# Replacements in a nanobody designed against a putative nucleotidyltransferase

The target, a putative nucleotidyltransferase from Bacteroidota: MEIINIHTKTLERLCQKYSVKRMYVFGSVTTPLFTQESDLDFLIDFDDKLDFATYANNFFLLQEELSNLFHRKIDLITEKSLRNPYLIESINASKKMIYGSE

The starting nanobody (both chains are numbered sequentially): DVQLVESGGGSVQAGGSLRLSCAASGKTSNINGMGWFRQAPGKEREGVAAGFSRPGLIYYADSVKGRFTVSLDNAENTVYLQMNSLKPEDTALYYCAAAQFVYPGGQWYFAKAYWGQGTQVTVSS

A model of the two together, with the target as the first chain:
């Protein structure tokens, strides 16, 4: 979590820039098993009223900017894309909110 | 994982044409859309064109409409960008992008996105 906390201001700016309503991290970054070789897993929800072109643009560009910020592979997933109940339960057990509100 | 490899970049005079291609390899079964972004020096990366196999949507940036054509070859997991009537303003590093997404209730939600390494296009006046 330390790597996330040192970038809090930049993450807020990116969320505002790309119309992100909520952002979480999950997986290894929330555990002692996190290393410099670990991927970063982000879970997001965009504002509800984006047209498709804006939504697609923002998803791709946010992922690219997170990759540049953290210098590692970024797995970016939208909350509304999740379908597998076992994956949803696993993510919910480890996720930590870093931007937005319930 | 998915890997994207671009080709076809190069230098051309204004008014000329280039054709970019991008092949996807790896775990491609869930890729539903492919497209192109570009980034000129000192500018933010911007979307250029994209094709989505479901529901069969095609998008173009206003600055390239009528000049660029995106096409998909689903059998080869390849996207093409035909660029005609090139202008110096089209000079940029062109990136292939691919997405895995789901379509519940008639709305698109992205699950994963992938980027290529980029191919340079230079248009001289």
């Amino acid at each position: 979590m330390e790597i996330i906390n040192i970038h809090t201001k930049t993450l807020e700016r990116l969320c505002q820039k790309y119309s992100v309503k909520r952002m979480y991290v999950f997986g290894s970054v929330t555990t002692p098993l996190f290393t410099q070789e670990s991927d970063l897993d982000f879970l997001i929800d965009f504002d509800d009223k984006l047209d498709f072109a804006t939504y697609a643009n923002n998803f791709f560009l946010l992922q690219e900017e997170l990759s540049n910020l953290f210098h590692r592979k970024i797995d970016l997933i939208t909350e509304k894309s999740l379908r597998n109940p076992y994956l949803i339960e696993s993510i919910n057990a480890s996720k930590k909110m870093i931007y937005g509100s319930e | 994982d998915v890997q994207l490899v671009e080709s076809g970049g190069g230098s051309v005079q204004a008014g000329g044409s280039l054709r970019l291609s991008c092949a996807a390899s790896g775990k491609t079964s869930n890729i539903n859309g492919m497209g192109w972004f570009r980034q000129a020096p000192g500018k933010e990366r911007e979307g250029v064109a994209a094709g989505f196999s479901r529901p069969g949507l095609i998008y173009y940036a206003d600055s390239v409409k009528g000049r660029f054509t995106v096409s998909l070859d689903n059998a080869e997991n390849t996207v093409y960008l035909q660029m005609n009537s090139l202008k110096p303003e089209d000079t940029a590093l062109y990136y292939c992008a691919a997405a895995q997404f789901v379509y519940p209730g008639g709305q698109w939600y992205f699950a994963k996105a992938y980027w290529g390494q980029g191919t340079q296009v230079t248009v001289s006046s």

Every structure here was computed, and every verdict on binding came from those models, not from measurement.

## CDR3 and the target surface from Phe52 to Ser81

The first mutant combined p.Tyr109Trp, p.Phe110Trp and p.Ala113Lys. Binder Tyr109 lay against target Lys80 and Ser81. Phe110 nestled among target Phe52, Tyr55, Ala56, Phe59 and Phe60, its backbone hydrogen-bonded to Tyr55 and Thr78. Ala113 touched target Phe59 and Phe60 and made a backbone hydrogen bond to Gln63. With the starting design as the parent, these replacements sharply lowered predicted affinity. The mutant could not be placed reliably on the target. Larger side chains may have overfilled a snug site, though none could be blamed individually.

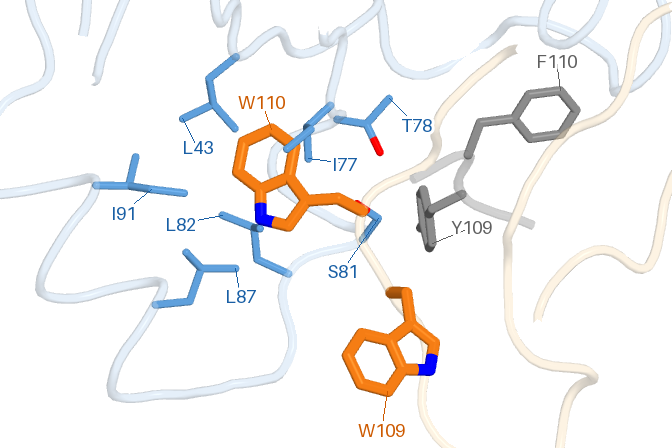
The replacements p.Phe110Trp and p.Tyr109Trp, laid onto the parent's pose near target Ile77, Thr78 and Ser81, with old side chains gray, new ones orange and target residues blue. Dashes in these pictures mark polar contacts in a single prediction; some don't hold up in repeat predictions, and the text doesn't count them.

Next came p.Ala98Leu, p.Val102Ser and p.Lys112Val. Binder Val102 rested on target Ser81, while Ala98 only grazed target Phe60, and Lys112 brushed target Phe59, Asp75 and Leu76. This mutant was predicted to lose much of its affinity. No dependable binding mode emerged. Since the old contacts were light, a disturbed CDR3 conformation was a plausible cause.

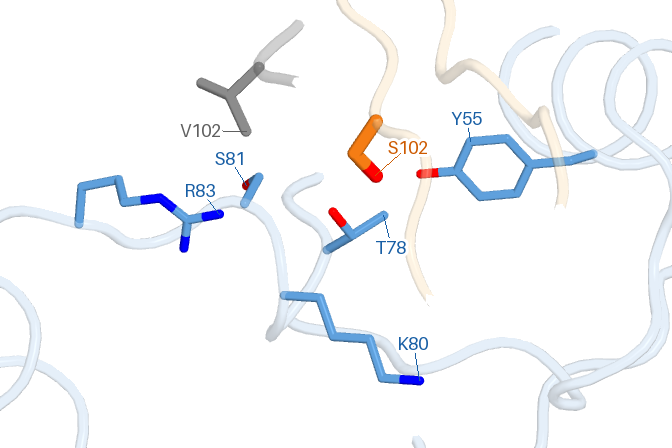
The p.Val102Ser replacement, laid onto the parent's pose near target Lys80, Ser81 and Arg83.

The pair p.Tyr109Asn and p.Lys112His changed the ring beside target Lys80 and Ser81 and the lysine near target Asp75. This form was modelled to grip the target far less tightly, and its position was uncertain. Asparagine could not offer tyrosine's broad face, and histidine is shorter than lysine and mostly uncharged; either might have mattered.

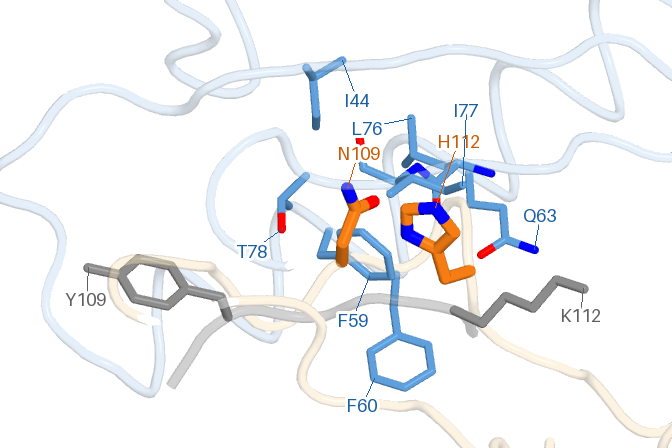
The replacements p.Tyr109Asn and p.Lys112His, laid onto the parent's pose near target Phe59, Leu76 and Thr78.

## The target's Arg83 loop and Phe52 helix

Binder Arg54, in CDR2, had no lasting target contact, and Pro104, in CDR3, leaned on target Arg83. Applied to the parent, p.Arg54Leu and p.Pro104Arg favored binding in the prediction. Leu54 made no persistent contact either, but Arg104 hydrogen-bonded to the backbone of target Lys80 and Leu82, and binder Val102 now reached target Arg83. Arginine suits exposed backbone carbonyls and was the likelier contributor, although it was not tested alone. This mutant became the parent.

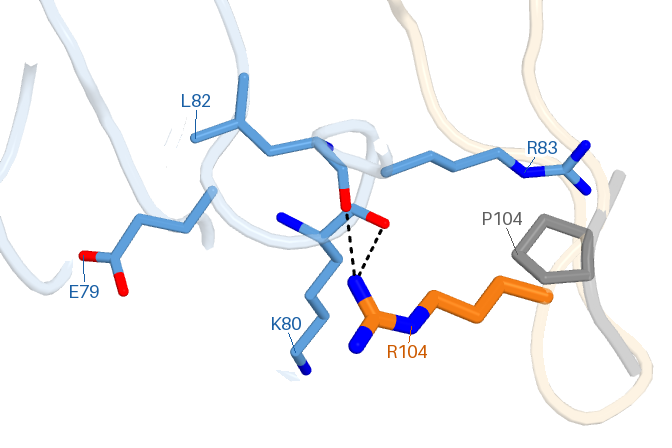
The p.Pro104Arg replacement beside target Lys80, Leu82 and Arg83.

The following mutant carried p.Tyr59Thr, p.Phe110Glu and p.Ala113Gly. Binder Tyr59 touched target Ala53, while Phe110 and Ala113 both met target Phe59 and Phe60. The binder's predicted hold was much weaker, with no trustworthy placement. A carboxylate among aromatic rings would be costly to bury, and the other replacements also removed nonpolar surface.

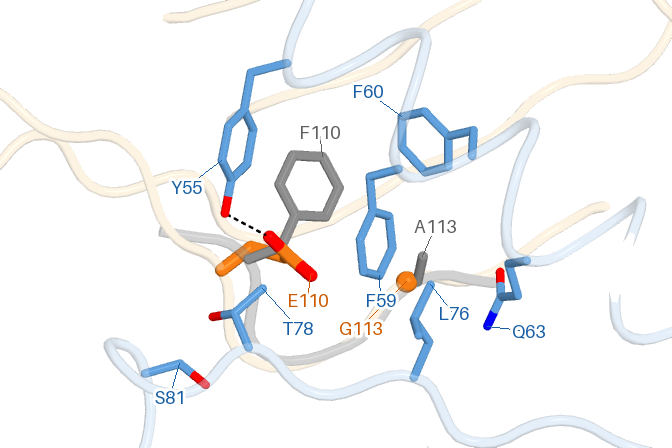
The replacements p.Phe110Glu and p.Ala113Gly near target Tyr55, Phe59, Phe60 and Gln63.

On its own, p.Phe52Tyr added a hydroxyl to the CDR2 ring that lay against the target's Phe52 and Ala56. Relative to the parent, it greatly raised predicted affinity. Tyr52 kept the same partners, while binder Leu57 gained contact with target Ala53, and binder Tyr59 met and hydrogen-bonded to target Asn57. The hydroxyl showed no bond of its own to the target, so it may have helped by settling CDR2 against the helix. The replacement was carried forward.

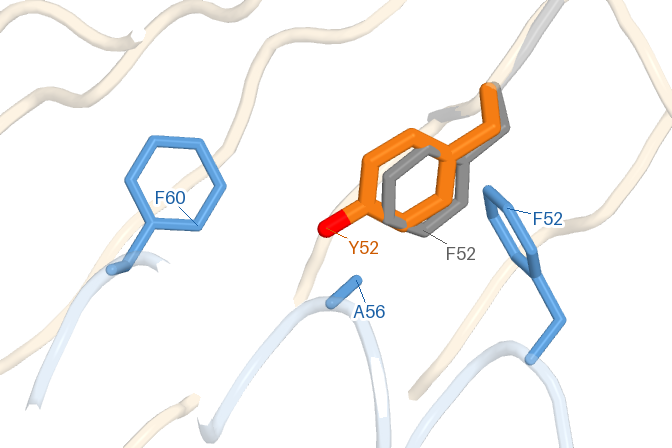
The p.Phe52Tyr replacement with target Phe52, Ala56 and Phe60.

## CDR3 against target Phe60 and Ser81

In p.Val102Pro with p.Tyr109Arg, the valine had touched target Ser81 and Arg83, and the tyrosine target Lys80 and Ser81. The mutant was expected to lose a great deal of affinity, and the model found no settled way to dock it. Proline could have constrained the loop, or arginine could have been repelled by this basic stretch of the target.

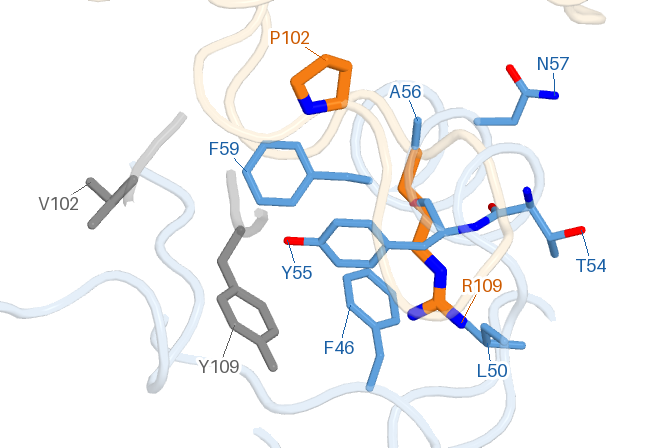
The replacements p.Tyr109Arg and p.Val102Pro, laid onto the parent's pose near target Tyr55, Ala56 and Phe59.

The single replacement p.Ala97Arg altered a methyl group at the base of CDR3 that sat against target Phe60. This form gripped the target far less tightly in the prediction. Its orientation was unresolved, probably because a long, charged side chain took up room that the target's ring needed.

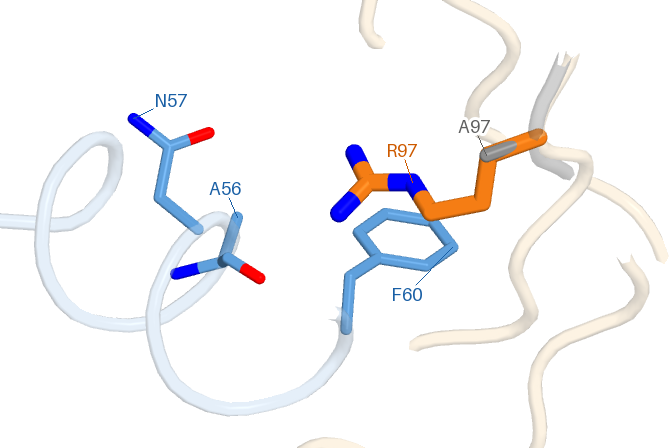
The p.Ala97Arg replacement, laid onto the parent's pose near target Ala56, Asn57 and Phe60.

Another single replacement, p.Phe110Arg, exchanged the ring enclosed by target Tyr55, Ala56, Phe59 and Phe60. It strongly disfavored predicted binding, leaving no credible complex. Arginine can stack on aromatic rings, but this pocket apparently called for the shape and nonpolar character of phenylalanine.

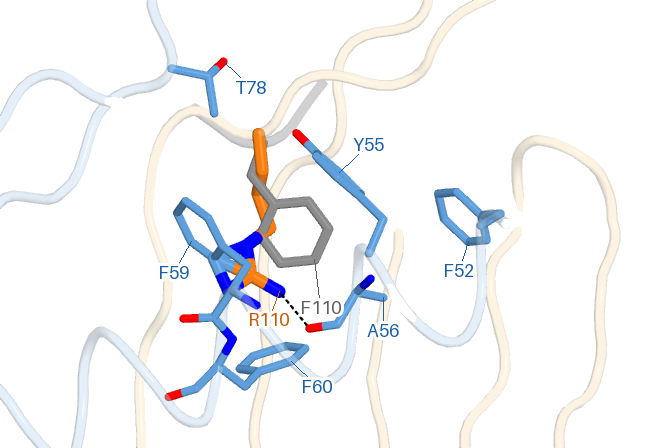
The p.Phe110Arg replacement among target Tyr55, Ala56, Phe59 and Phe60.

The pair p.Phe110Tyr and p.Tyr114Phe added a hydroxyl in that pocket and removed one from a binder residue that skimmed target Phe60. The modelled hold was much weaker. Tyr110 kept its backbone hydrogen bonds but lost target Ala56, and Phe114 remained peripheral. Target Gln63 gave up its bond to the binder's Ala113 backbone and bonded to binder Trp115 instead. I suspected that the pocket had little room for a hydroxyl, though the replacements were not separated.

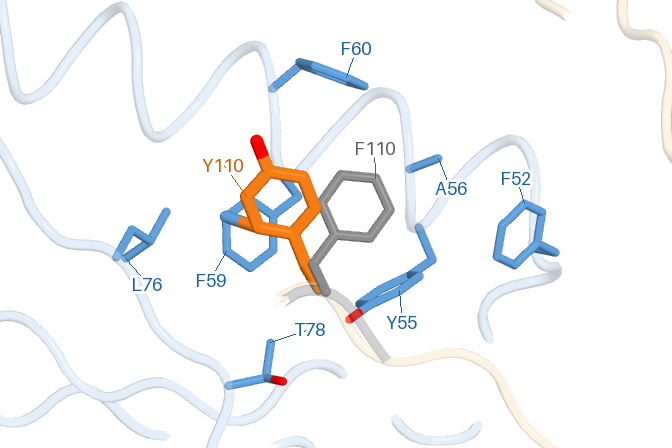
The p.Phe110Tyr replacement among target Tyr55, Ala56, Phe59 and Phe60.

Then p.Phe110Tyr was paired with p.Tyr109Ser, at the ring that covered target Lys80 and Ser81. Against the parent, the combination steeply lowered predicted affinity. This time the binder had no well-defined position, perhaps because losing the neighboring ring compounded a poor fit in the pocket.

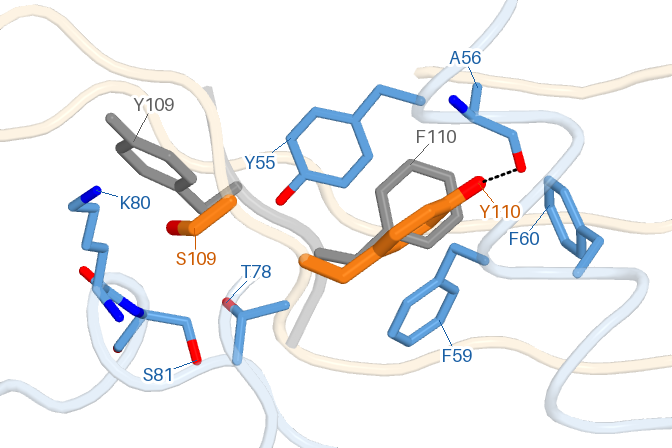
The replacements p.Phe110Tyr and p.Tyr109Ser near target Tyr55, Phe59, Lys80 and Ser81.

## Around target Phe52 and Arg83

The next mutant joined p.Ser53Thr, p.Leu57Lys and p.Phe101Tyr. Binder Ser53 had no regular target partner, Leu57 lay on target Phe52 and Ala53, and Phe101 also met target Phe52. A large loss of affinity was predicted. None of the new side chains held a target contact. Binder Tyr52 lost target Ala56, Pro55 lost target Phe52, and Tyr59 lost its hydrogen bond to target Asn57, although it gained target Phe52. A charge in place of leucine may have loosened this nonpolar cluster.

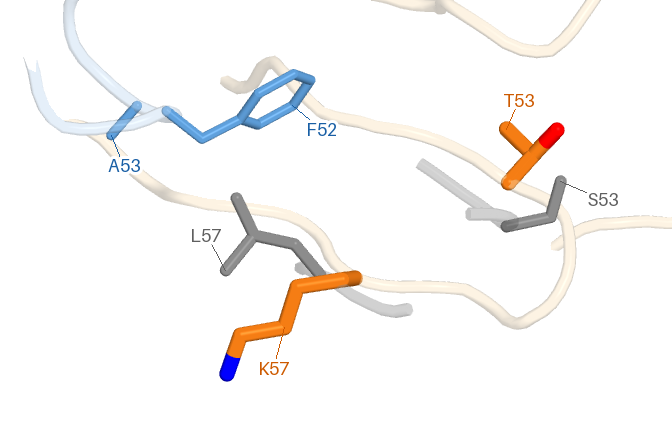
The replacements p.Leu57Lys and p.Ser53Thr near target Phe52 and Ala53.

With p.Val102Phe and p.Arg104His, the changes fell on the valine touching target Ser81 and Arg83 and the arginine bonded to the target's Leu82 backbone. This form was computed to grip less tightly. Phe102 only brushed the valine's partners, and His104 lay against target Arg83 without the backbone bond, presumably lacking the reach. Binder Trp108 and Phe110 gained contact with target Phe52, while Leu57 lost target Ala53.

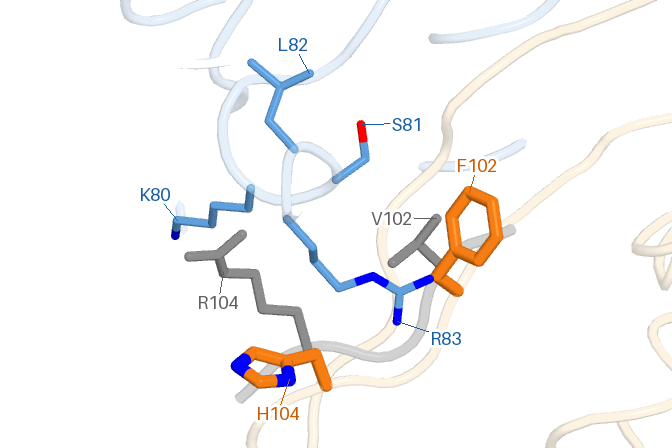
The replacements p.Arg104His and p.Val102Phe beside target Ser81, Leu82 and Arg83.

The set p.Pro55Val, p.Phe101Tyr and p.Trp108Tyr surrounded target Phe52: binder Pro55 and Phe101 rested on it, and Trp108 lightly touched it and target Tyr55. Applied to the parent, these replacements favored predicted binding. Val55, Tyr101 and Tyr108 all lay against target Phe52, as did binder Phe110, which also formed a main-chain hydrogen bond with the backbone of target Thr78. Binder Asp1 made a salt bridge to target Lys73. A closer fit around the target's ring seemed likely, but no single replacement could take the credit, and Tyr101 had also appeared in a much poorer mutant. This became the new parent.

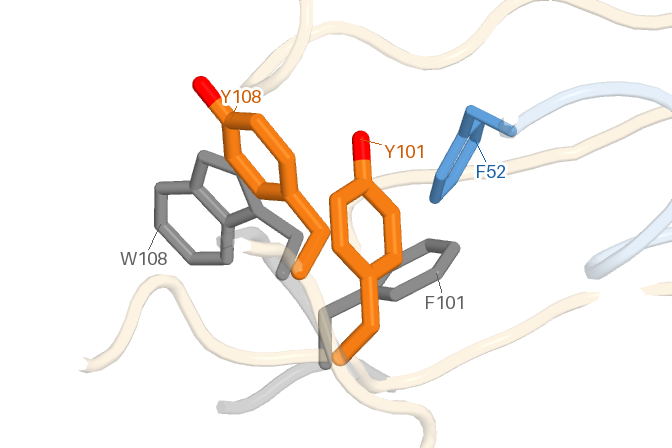
The replacements p.Trp108Tyr and p.Phe101Tyr around target Phe52.

## The base and tip of CDR3, with CDR2

The mutant with p.Ala98Leu, p.Ala99Thr and p.Tyr109Phe changed an alanine that grazed target Phe60, another that sat firmly against it, and the tyrosine on target Lys80 and Ser81. Its predicted hold was far weaker. Each new residue kept its predecessor's partners, so the contacts did not explain the loss.

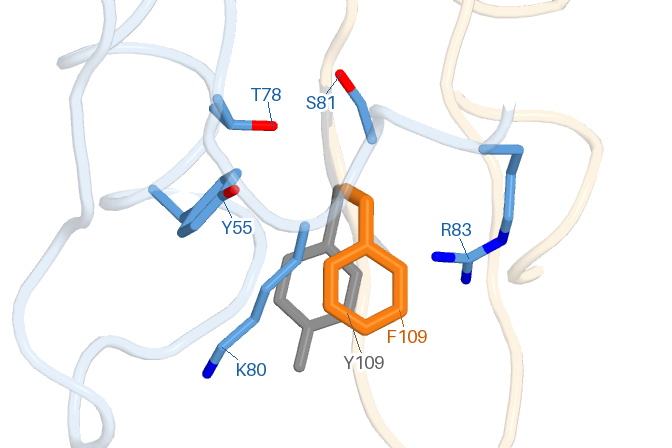
The p.Tyr109Phe replacement near target Lys80 and Ser81.

Next were p.Tyr59Ser, p.Ala99Leu and p.Phe110Tyr. Binder Tyr59 touched target Ala53 and hydrogen-bonded to target Asn57, Ala99 abutted target Phe60, and Phe110 filled the aromatic pocket. Compared with the parent, predicted affinity fell heavily, and no convincing arrangement of the complex remained. Serine was probably too short to reach tyrosine's partners, while the other replacements may have crowded target Phe60.

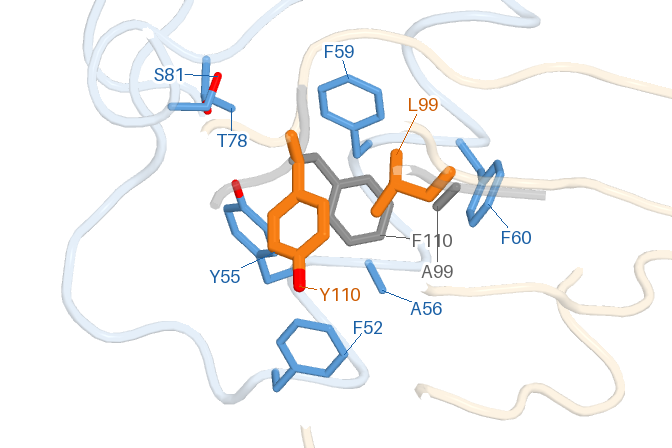
The replacements p.Phe110Tyr and p.Ala99Leu, laid onto the parent's pose near target Ala56, Phe59 and Phe60.

The pair p.Ser53Thr and p.Gln107Gly involved binder residues with no sustained target contact. The mutant was predicted to lose much of the parent's affinity. The new residues also stayed clear of the target, yet binder Leu57 lost target Ala53, Lys112 lost a salt bridge to target Asp75, and target Gln63 again switched from binder Ala113 to Trp115. The effect was presumably indirect, through the shape or flexibility of the loops.

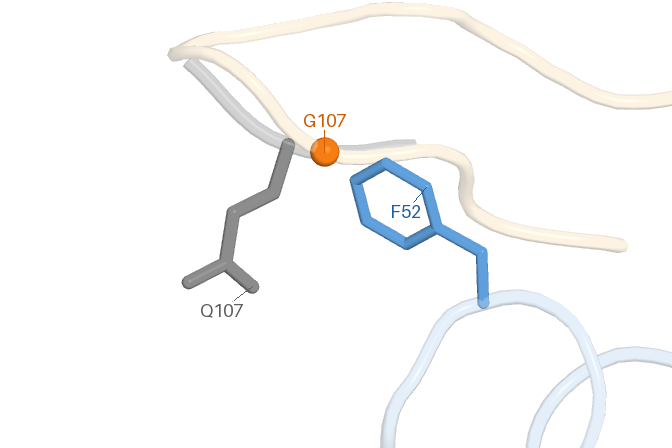
The p.Gln107Gly replacement, shown with target Phe52.

In p.Leu57Glu with p.Arg104Lys, the leucine had covered target Phe52 and Ala53, and the arginine had bonded to the backbone of target Lys80 and Leu82. This form was modelled to grip much less tightly. Lys104 preserved those bonds, but Glu57 left the target. Binder Tyr59 lost its bond to target Asn57, Tyr101 lost target Phe52, and Asp1 lost target Lys73. As with lysine earlier, a charge at position 57 was the likelier cause.

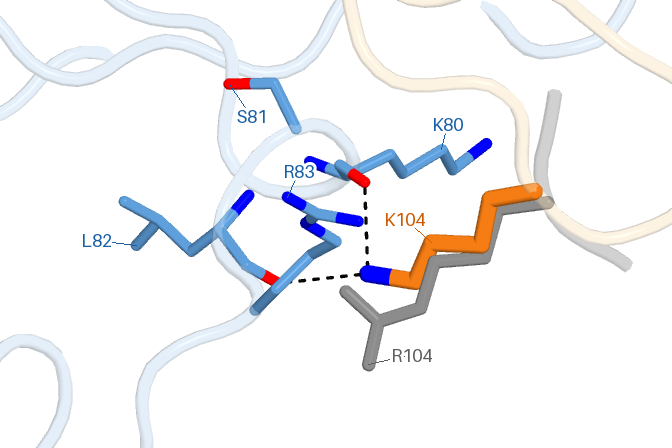
The p.Arg104Lys replacement beside target Lys80 and Leu82.

Another mutant combined p.Tyr52Asp, p.Tyr108Asn and p.Ala113Gly. Both tyrosines lay on target Phe52, with Tyr52 also on target Ala56, and Ala113 met target Phe59, Phe60 and Gln63. Together the replacements strongly disfavored predicted binding. The binder shifted: Asp52 had no stable partner, Asn108 just reached target Ile77, and Gly113 skimmed target Phe60 and Gln63. Binder Arg104 found salt bridges to target Asp41 and Asp75, but these apparently could not make up for the lost nonpolar packing.

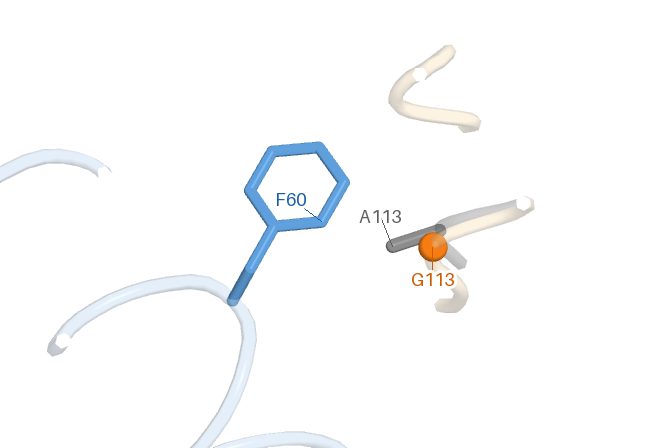
The p.Ala113Gly replacement near target Phe60, with the parent laid onto the new pose.

## What this target wanted from a binder

The best design carried p.Phe52Tyr, p.Arg54Leu, p.Pro55Val, p.Phe101Tyr, p.Pro104Arg and p.Trp108Tyr. Its interface was modelled with confidence, and it was predicted to bind far better than the starting nanobody.

Its sequence: DVQLVESGGGSVQAGGSLRLSCAASGKTSNINGMGWFRQAPGKEREGVAAGYSLVGLIYYADSVKGRFTVSLDNAENTVYLQMNSLKPEDTALYYCAAAQYVYRGGQYYFAKAYWGQGTQVTVSS

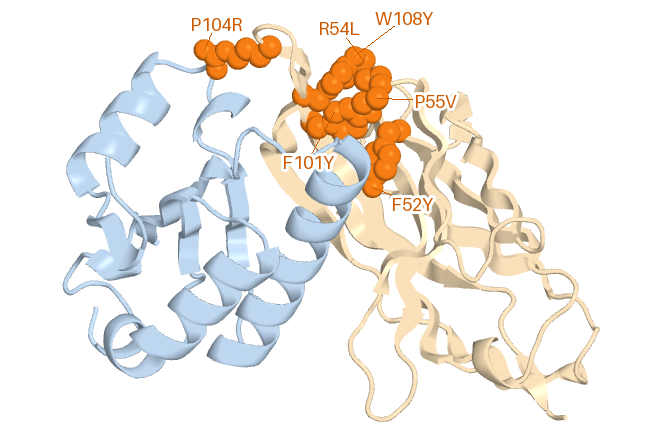
The whole final complex, with the target pale blue, the binder pale orange and side chains that differ from the start as orange spheres.

The predictions favored a close, largely nonpolar fit to the target helix bearing Phe52, Tyr55, Phe59 and Phe60. At its center was binder Phe110, with its ring in the pocket and its backbone bonded to target Tyr55, Thr78 and Ser81. Every mutant that replaced it fared much worse, even with tyrosine. Around target Phe60, the models favored small alanines at binder positions 97, 99 and 113, alongside framework Phe37 and Trp115.

Around target Phe52, they favored aromatic and aliphatic side chains: binder Tyr52, Val55, Leu57, Tyr101 and Tyr108, with Tyr59 reaching target Asn57. Only Tyr52 showed its benefit in isolation. Near target Lys80 and Ser81, they favored keeping binder Val102 and Tyr109, although neither was changed alone, and a long hydrogen-bond donor such as arginine at position 104. Salt bridges lined the rim, from binder Asp1, Glu44, Arg45 and Lys112 to target Lys73, Lys17, Glu64 and Asp75, respectively.

The predictions argued against charges in the nonpolar core, most directly at binder positions 97 and 110 and probably at 52 and 57. They also argued against extra bulk beside target Phe60, and against assuming that a loop residue could be changed freely because it did not touch the target.